# Sequential side-chain changes in a minibinder against carbon storage regulator

The target was carbon storage regulator from Gammaproteobacteria, an RNA-binding protein that controls translation. The binder was a 90-residue helical minibinder.

Target sequence: AMSYLVLQRHANEQIVLTANPDVSDEELIRNIRDQGIAVCVTRTGEKTLSLGISAPASMLILRAELLKPYVL

Starting binder sequence: SRAMRTIKRLVKEGKLVAADSYVQQLGAAGEGVSAQELARLEWTDAEKDEFSRLFDQQAAAFRAGDDARAERIYAQMDAVFRRVLRRNRQ

Co-folded model of the target and the binder:
């Protein structure tokens, strides 16, 4: 199954995708290989973009500012 | 619970982004909030700071082996989430 989300972002703002820990690694990998992840710019504004994100339901999607910044 | 054990495991493994994301999705599910609504919620800076502080305290509690405190902190995080929901639904 696929999830579809629409989010607004300004320049330099991030969206974070993580694996749902309740799904096995094998199922996650299979879903990504079979379904992929798609990102679409659905609307542009003066200082914002609306992004449509389609990803397997085995992935969790959040705006980055809602998560603790971690060393990457 | 299984969810709390999962959060604890991710924290102890140092996978803090994964733990944080999971905690927020669990909170949304527990309040009947769809992934789309969660993704669109507007948070004030104060609300974000409070939730983030509580997550840090929860992680520290799990690392210290104080699971009971971690569970009480989770309840406080849920209370912040409910307040955010109420404000967004006005």
């Amino acid at each position: 199954a696929m999830s579809y989300l629409v989010l607004q972002r300004h320049a330099n703002e991030q969206i974070v995708l993580t694996a749902n820990p309740d799904v096995s690694d094998e199922e996650l990998i299979r879903n990504i290989r079979d379904q992929g992840i798609a990102v679409c710019v659905t609307r542009t504004g003066e200082k914002t973009l609306s992004l449509g994100i389609s990803a397997p339901a085995s992935m969790l999607i959040l705006r980055a500012e809602l998560l603790k910044p971690y060393v990457l | 619970s299984r969810a709390m054990r999962t959060i604890k495991r991710l924290v102890k493994e140092g996978k803090l982004v994964a733990a944080d994301s999971y905690v927020q999705q669990l909170g949304a599910a527990g309040e009947g909030v769809s992934a789309q609504e969660l993704a669109r919620l507007e948070w004030t800076d104060a609300e974000k700071d409070e939730f983030s502080r509580l997550f840090d305290q929860q992680a520290a509690a799990f690392r210290a082996g104080d699971d009971a405190r971690a569970e009480r902190i989770y309840a406080q995080m849920d209370a912040v989430f409910r307040r955010v929901l109420r404000r967004n639904r006005q």

Both the complex structures and the outcomes reported here were computed, not measured. Each step was applied to the best design so far, called the current lead.

## The site and the starting interface

The starting binder covered a largely greasy surface with polar edges. Its helix 2 ran along the centre: Leu16 and Val17 packed against target Tyr70, Asp20 met Leu67 and the backbone of Lys68, Ser21 bonded to Thr18, Tyr22 met Pro21 and Asp22, and Gln24 and Gln25 lay on Leu62 and Leu60. Helix 1 placed Thr6 and Leu10 on target Pro21. Helix 3 and the loop after it lined target residues Leu5, Val6, Leu62 and Arg63, while Trp43 and helix 4 reached Leu66 and Lys68.

## Step 1: Asp20→Gly/Glu31→Asp/Asp49→Arg

With Asp20→Gly/Glu31→Asp/Asp49→Arg applied, binding to the target was presumably reduced, and the start remained the current lead. Asp20, on helix 2, had packed on target Leu67 and hydrogen-bonded to the backbone of Lys68. Glu31 and Asp49 had no steady contact. The variant's predicted placement was too uncertain to read new contacts. Glycine has no side chain to replace those of Asp20, which may have contributed.

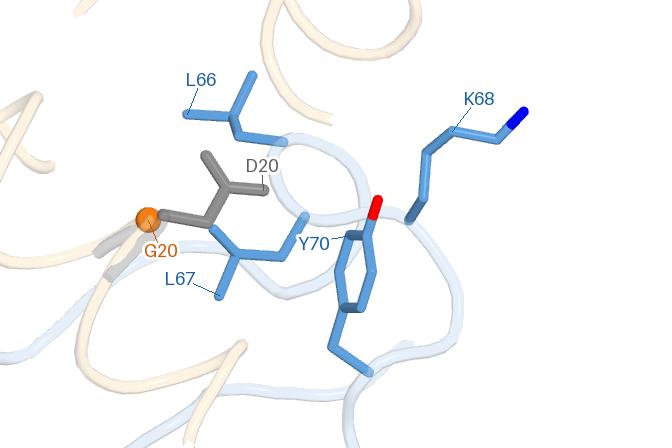
Close-up of Asp20→Gly, with the old side chain gray, the new one orange and target residues Leu66, Leu67, Lys68 and Tyr70 blue. Dashes in these pictures mark polar contacts in a single prediction; the description keeps to bonds found in a majority of the models.

## Step 2: Arg9→Leu/Val17→Arg/Leu38→Glu

In summary, Arg9→Leu/Val17→Arg/Leu38→Glu was a predicted setback and was not kept. In the lead, Arg9 only grazed target Pro21, Val17 packed on Tyr70, and Leu38 on helix 3 packed on Leu62. No reliable arrangement emerged for the variant. Two greasy contacts had been replaced by charged side chains, a plausible cause, though the three changes were not separated.

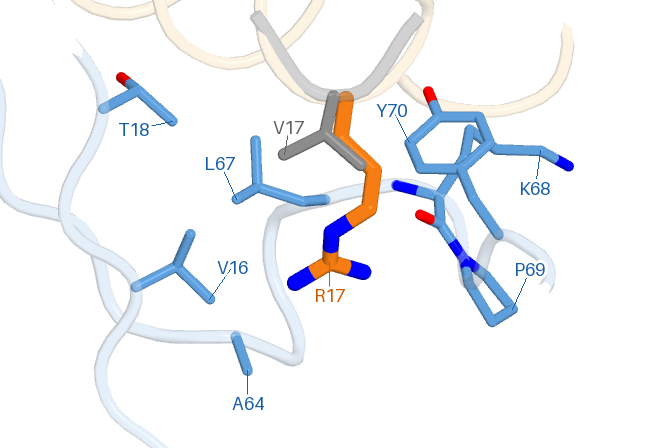
Close-up of Val17→Arg, laid onto the earlier design's pose, near target residues Leu67, Lys68 and Tyr70.

## Step 3: Ala35→Val/Arg40→His/Lys48→Leu

The binder with Ala35→Val/Arg40→His/Lys48→Leu should bind the target less avidly than the current lead, which therefore stood. Ala35, on helix 3, had touched target Leu5 lightly; Arg40, farther along that helix, had hydrogen-bonded to the backbone of Val6; Lys48, on helix 4, had packed on Leu66. The new complex was not predicted confidently, and the old contacts do not show which replacement did the harm.

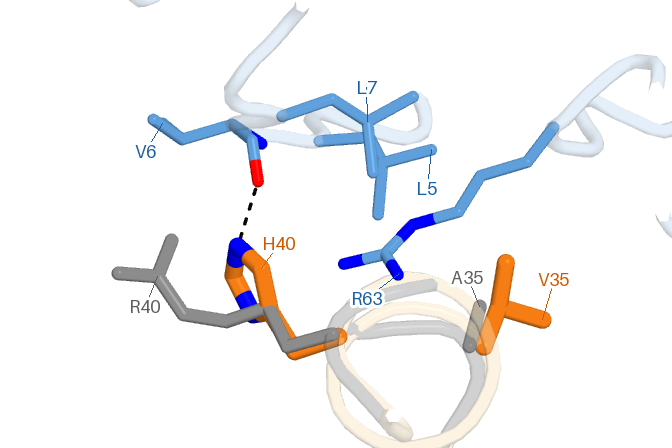
Close-up of Arg40→His and Ala35→Val beside target residues Leu5, Val6, Leu7 and Arg63.

## Step 4: Arg40→Lys/Phe55→Tyr

Upon Arg40→Lys/Phe55→Tyr, the complex with the target was predicted to form less readily, so neither change was retained. Arg40 had bonded to the backbone of target Val6, and Phe55, on helix 4, had packed on Lys68. Both replacements were conservative: lysine keeps the positive charge and tyrosine keeps the aromatic ring. With no dependable pose for the variant, the contacts offer no clear explanation.

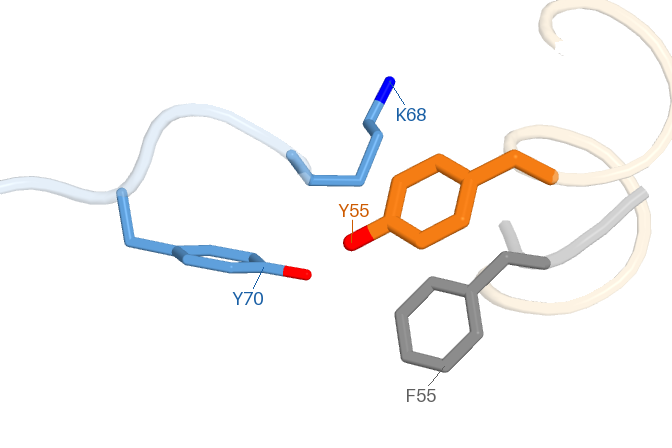
Close-up of Phe55→Tyr, laid onto the earlier design's pose, with target residues Lys68 and Tyr70.

## Step 5: Leu10→Asp/Asp20→Val/Leu41→Ala

For variant Leu10→Asp/Asp20→Val/Leu41→Ala, predicted target affinity versus the current lead was lower, and the lead was unchanged. Leu10 had packed on target Pro21 from helix 1, and Asp20 had met Leu67 and the Lys68 backbone. Leu41, in the loop after helix 3, had used its own backbone to bond to Arg63. The variant's contacts could not be assigned with confidence. A negative charge in place of greasy Leu10 probably suited Pro21 poorly, but the other changes may have mattered as much.

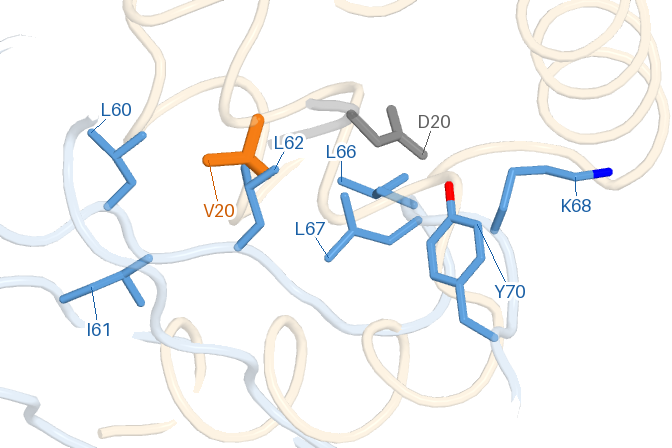
Close-up of Asp20→Val, laid onto the earlier design's pose, near target residues Leu66, Leu67, Lys68 and Tyr70.

## Step 6: Leu10→Phe/Phe55→Tyr

Leu10→Phe/Phe55→Tyr is best called a loser for binding the target, as far as prediction goes, and it was set aside. Leu10 had packed on target Pro21 and Phe55 on Lys68. Phenylalanine is still greasy at position 10 but larger, so poor fit is one possibility. The uncertain pose neither confirms this nor separates it from the change at position 55.

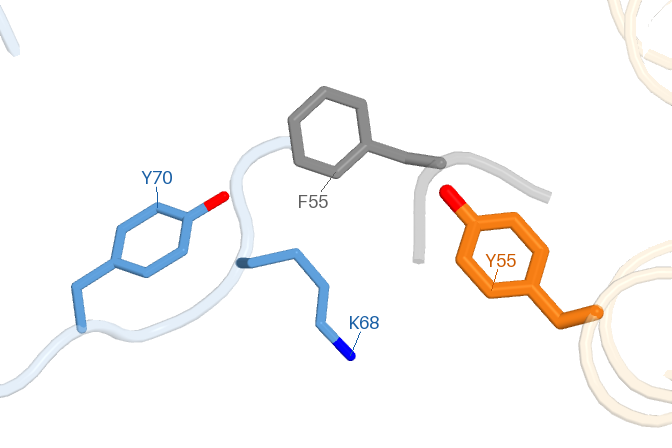
Close-up of Phe55→Tyr from this pair, laid onto the earlier design's pose, with target residues Lys68 and Tyr70.

## Step 7: Gln25→His

With Gln25→His applied, binding to the target was presumably enhanced, and the variant became the current lead. Gln25, on helix 2, had packed only on target Leu60. His25 kept that contact, added packing on Leu62, and hydrogen-bonded to the backbone of Ile61. As the only change, it can take the credit. The likely reason is that its ring offers both a flat surface for the leucines and a polar group for the backbone.

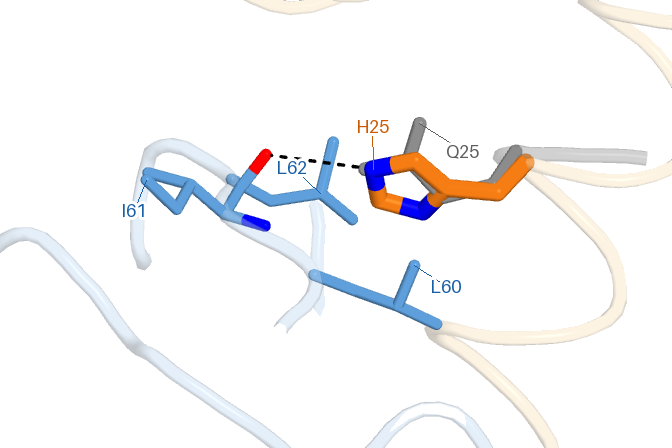
Close-up of Gln25→His beside target residues Leu60, Ile61 and Leu62.

## Step 8: Asp20→Ala/Gln24→Ile/Leu38→Asn

In summary, Asp20→Ala/Gln24→Ile/Leu38→Asn was a predicted improvement, and all three changes were carried forward. In this lead, Asp20 had packed on target Leu67 and Tyr70 and bonded to Tyr70; Ala20 kept only the Tyr70 packing. Ile24 still packed on Leu62 but gave up Gln24's bond to the Leu66 backbone. Asn38 merely brushed Leu62, where Leu38 had packed. Ser21's bond to Thr18 and His25's packing on Leu62 also disappeared. With so many contacts lost, the list does not explain the gain, although greasy isoleucine is a natural match for Leu62.

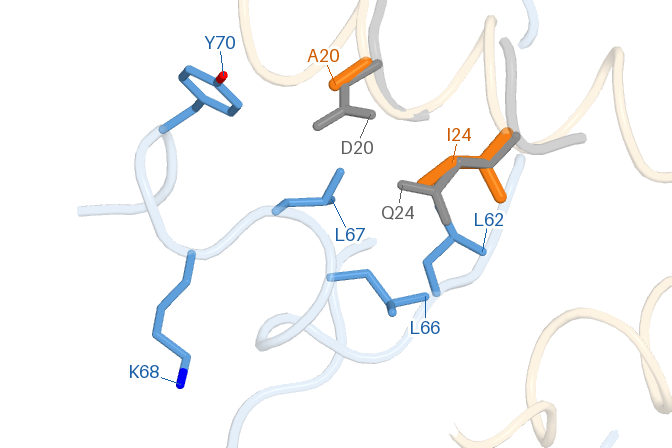
Close-up of Asp20→Ala and Gln24→Ile near target residues Leu62, Leu66, Leu67, Lys68 and Tyr70.

## Step 9: His25→Asn

The binder with His25→Asn should bind the target less avidly than the current lead, so His25 stayed. Both residues packed on target Leu60, and Ser21 even regained its hydrogen bond to Thr18. The contact list therefore does not account for the loss. Asparagine is smaller and has no aromatic ring, which may have made its packing weaker.

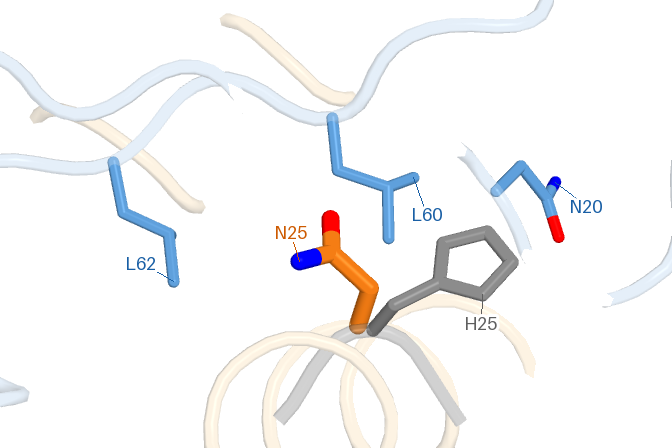
Close-up of His25→Asn with target residues Asn20, Leu60 and Leu62.

## Step 10: Ala35→Leu

Upon Ala35→Leu, the complex with the target was predicted to form less readily, and Ala35 was kept. The alanine had made slight contact with target Leu5. Leucine touched Ser3 as well as Leu5, but both only lightly. The added bulk seems to have brought no firm packing in return.

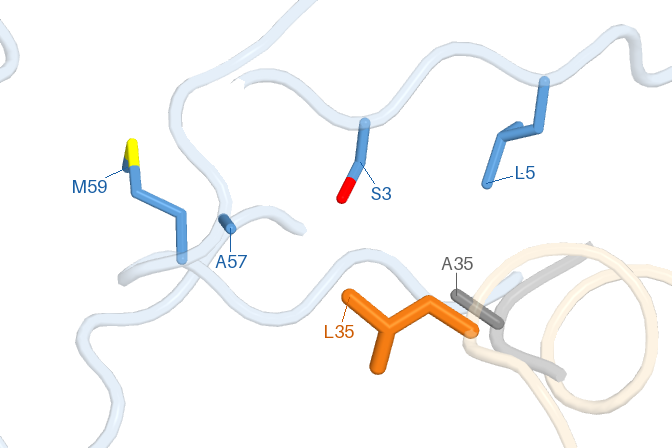
Close-up of Ala35→Leu near target residues Ser3, Leu5, Ala57 and Met59.

## Step 11: Leu16→Glu/Ala35→Ser/Gln36→Asn

For variant Leu16→Glu/Ala35→Ser/Gln36→Asn, predicted target affinity versus the current lead was lower, and none of it was adopted. Glu16 still packed on target Tyr70, as Leu16 had. Ser35 lost the light touch on Leu5. Gln36, on helix 3, had packed on Leu5 and bonded to the backbone of Val6; Asn36 bonded to the backbone of Tyr4 instead. Nearby, Ala39 exchanged packing on Leu7 for packing on Leu5. Asparagine's shorter side chain may explain the lost packing at position 36, but not necessarily the whole result.

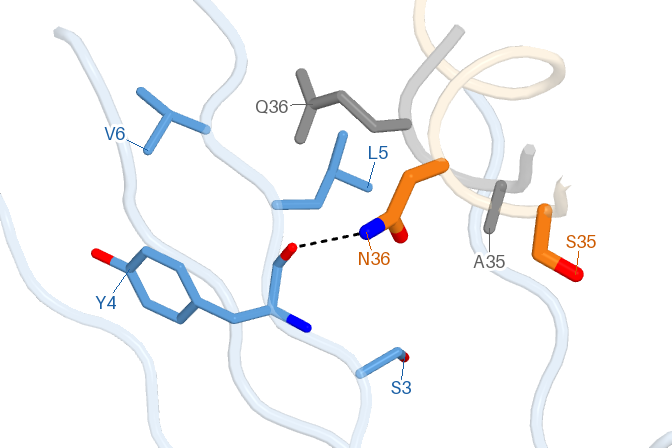
Close-up of Gln36→Asn and Ala35→Ser beside target residues Ser3, Tyr4, Leu5 and Val6.

## Step 12: Arg9→Glu/Ala20→Ile/Tyr22→Gln

Arg9→Glu/Ala20→Ile/Tyr22→Gln is best called a clear loser for binding the target, with a large predicted drop, and the lead was untouched. Arg9 had grazed target Pro21 and Ala20 had packed on Tyr70. Tyr22, on helix 2, had packed on Pro21 and Asp22 and hydrogen-bonded to Asp22. The variant had no trustworthy pose. Glutamine lacks tyrosine's aromatic ring, a possible contributor among three unseparated changes.

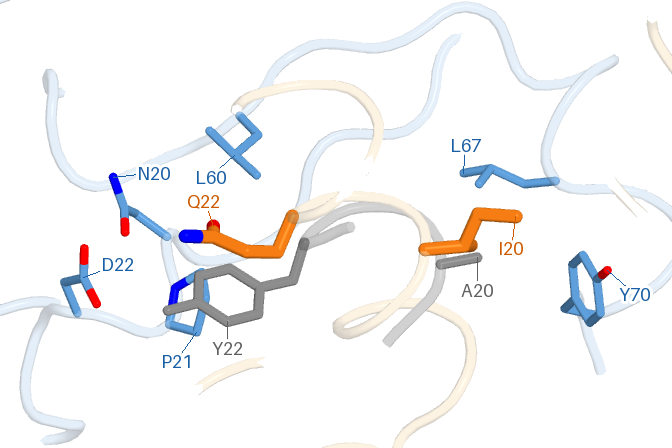
Close-up of Tyr22→Gln and Ala20→Ile near target residues Pro21, Asp22, Leu67 and Tyr70.

## Step 13: Asn38→Leu/Arg40→Leu

With Asn38→Leu/Arg40→Leu applied, binding to the target was presumably enhanced, and both changes entered the current lead. Leu38 again packed on target Leu62, where Asn38 had only brushed it. Leu40 lost Arg40's bond to the Val6 backbone and the link from its own backbone to Arg63, leaving light touches on Val6, Leu7 and Arg63. Elsewhere, His25 regained Leu62, and Ser21 exchanged packing on Thr18 for a hydrogen bond to it. The greasy match between Leu38 and Leu62 is the likelier source of the gain, though the pair was not split.

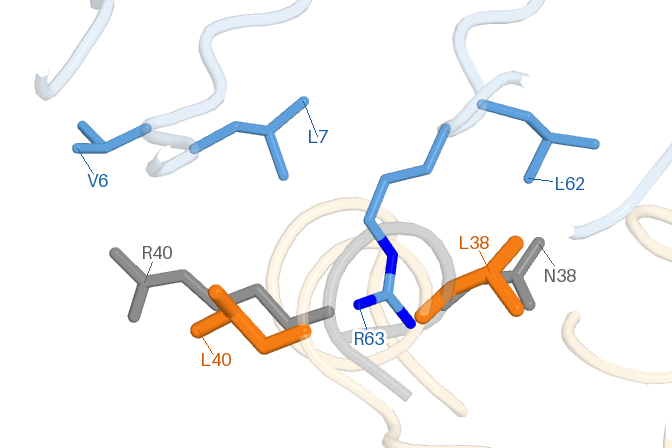
Close-up of Arg40→Leu and Asn38→Leu with target residues Val6, Leu7, Leu62 and Arg63.

## Step 14: Ala18→Gln/Ala20→Lys/Leu40→Arg

In summary, Ala18→Gln/Ala20→Lys/Leu40→Arg was a predicted improvement, and this variant became the current lead. Gln18, on helix 2, bonded to the backbone of target Ala19, where Ala18 had made no steady contact. Lys20 retained packing on Tyr70, added Leu67, and bonded to the backbones of Leu66 and Lys68. Arg40 recovered its bond to the Val6 backbone. Two smaller contacts were lost: Ala39 with Leu7, and Ser52's backbone with Tyr70. Longer polar side chains probably helped by reaching exposed backbone, but their shares cannot be divided.

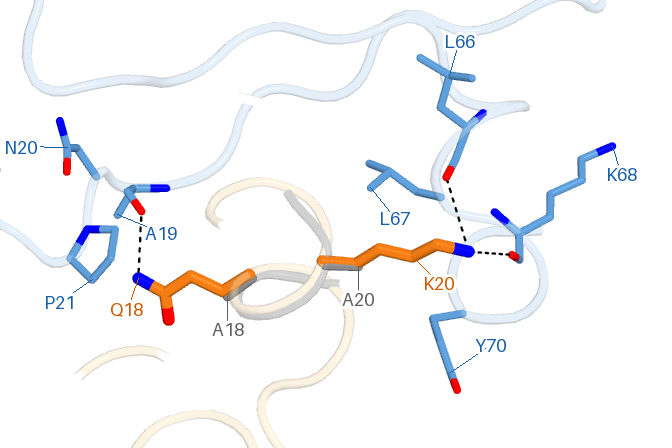
Close-up of Ala20→Lys and Ala18→Gln near target residues Ala19, Leu66, Leu67, Lys68 and Tyr70.

## Step 15: Leu10→Lys/Val17→Phe/His25→Asn

The binder with Leu10→Lys/Val17→Phe/His25→Asn should bind the target far less avidly than the current lead, which was retained. Leu10 had packed on target Pro21, and Val17 on Tyr70 and Val71. His25 had packed on Leu60 and Leu62 and bonded to the Ile61 backbone. No replacement contact could be read reliably. Asparagine lacks the histidine ring, which may be part of the loss; the remainder cannot be assigned.

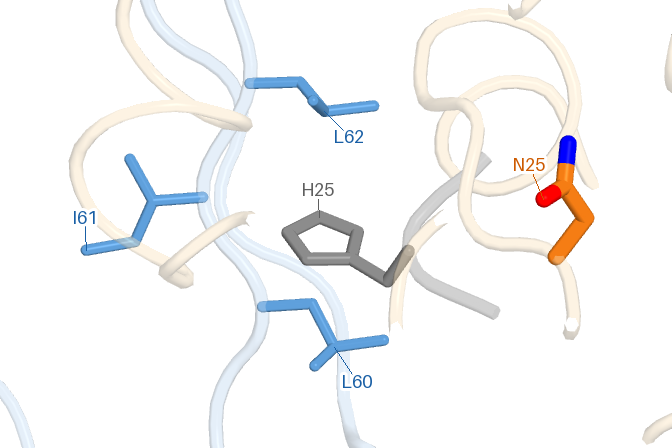
Close-up of His25→Asn, laid onto the earlier design's pose, with target residues Leu60, Ile61 and Leu62.

## Step 16: Tyr22→Phe/Ile24→Ser/Glu42→Phe

Upon Tyr22→Phe/Ile24→Ser/Glu42→Phe, the complex with the target was predicted to form much less readily, and the lead again stood. Tyr22 had packed on target Pro21 and Asp22 and bonded to Asp22, Ile24 had packed on Leu62, and Glu42, in the loop after helix 3, had formed a salt bridge with Arg63. The variant's pose was unreliable. Uncharged phenylalanine cannot form that salt bridge, one likely cost among several.

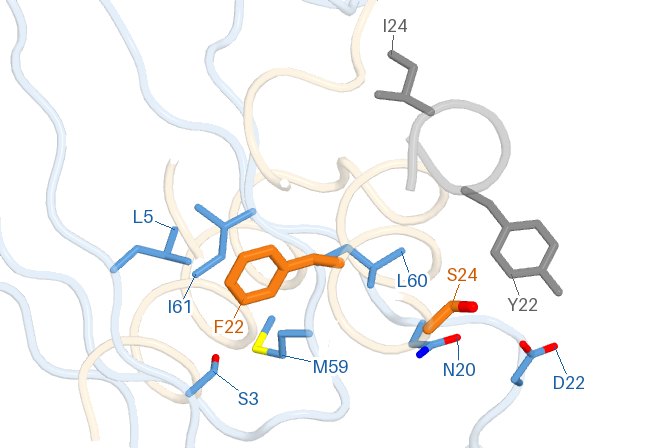
Close-up of Tyr22→Phe and Ile24→Ser, laid onto the earlier design's pose, near target residues Asp22, Leu60 and Ile61.

## The best design

The overall best was the variant from step 14, predicted to bind far better than the start. It differed at four helix 2 positions: Ala18→Gln, Asp20→Lys, Gln24→Ile and Gln25→His. Positions 38 and 40 had returned to their original leucine and arginine.

Final binder sequence: SRAMRTIKRLVKEGKLVQAKSYVIHLGAAGEGVSAQELARLEWTDAEKDEFSRLFDQQAAAFRAGDDARAERIYAQMDAVFRRVLRRNRQ

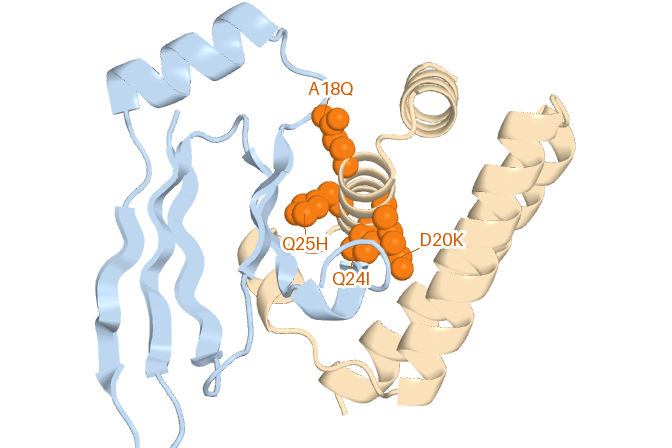
The whole final complex, with the target pale blue, the binder pale orange and side chains that differ from the start shown as orange spheres.

## What this target wants from a binder

The predictions favor a helix that is greasy where it crosses the target's leucines and polar where it meets exposed backbone. Position 25 gives the firmest lesson: histidine beat both glutamine and asparagine in single changes, probably by pairing ring packing on Leu60 and Leu62 with a bond to the Ile61 backbone.

Around target Leu62, the final design used isoleucine at 24 and leucine at 38. Serine at 24 and glutamate at 38 appeared only in losing sets. Asparagine at 38 did appear in an improved set, so it was tolerated there, but it touched Leu62 only lightly.

Position 20 favored lysine, which reached the backbones of Leu66 and Lys68. Alanine was an acceptable intermediate, whereas glycine, valine and isoleucine appeared in sets that lost. Glutamine at 18 and arginine at 40 offered similar backbone bonds, although leucine at 40 also featured in an improvement. These benefits remain shared with the changes made alongside them.

Elsewhere, caution is favored. Leu10 and Val17 suit the surface around Pro21, Tyr70 and Val71, and every set that replaced them lost. The same held for Tyr22 near Pro21 and Asp22, Gln36 near Leu5 and Val6, Phe55 near Lys68 and Tyr70, and Glu42 opposite Arg63, though none of these was changed alone. Position 35 is best left as alanine: leucine alone was worse, and valine and serine fell in losing sets. Above all, the predictions advise against placing charge on greasy contacts or adding bulk that gains no firm packing.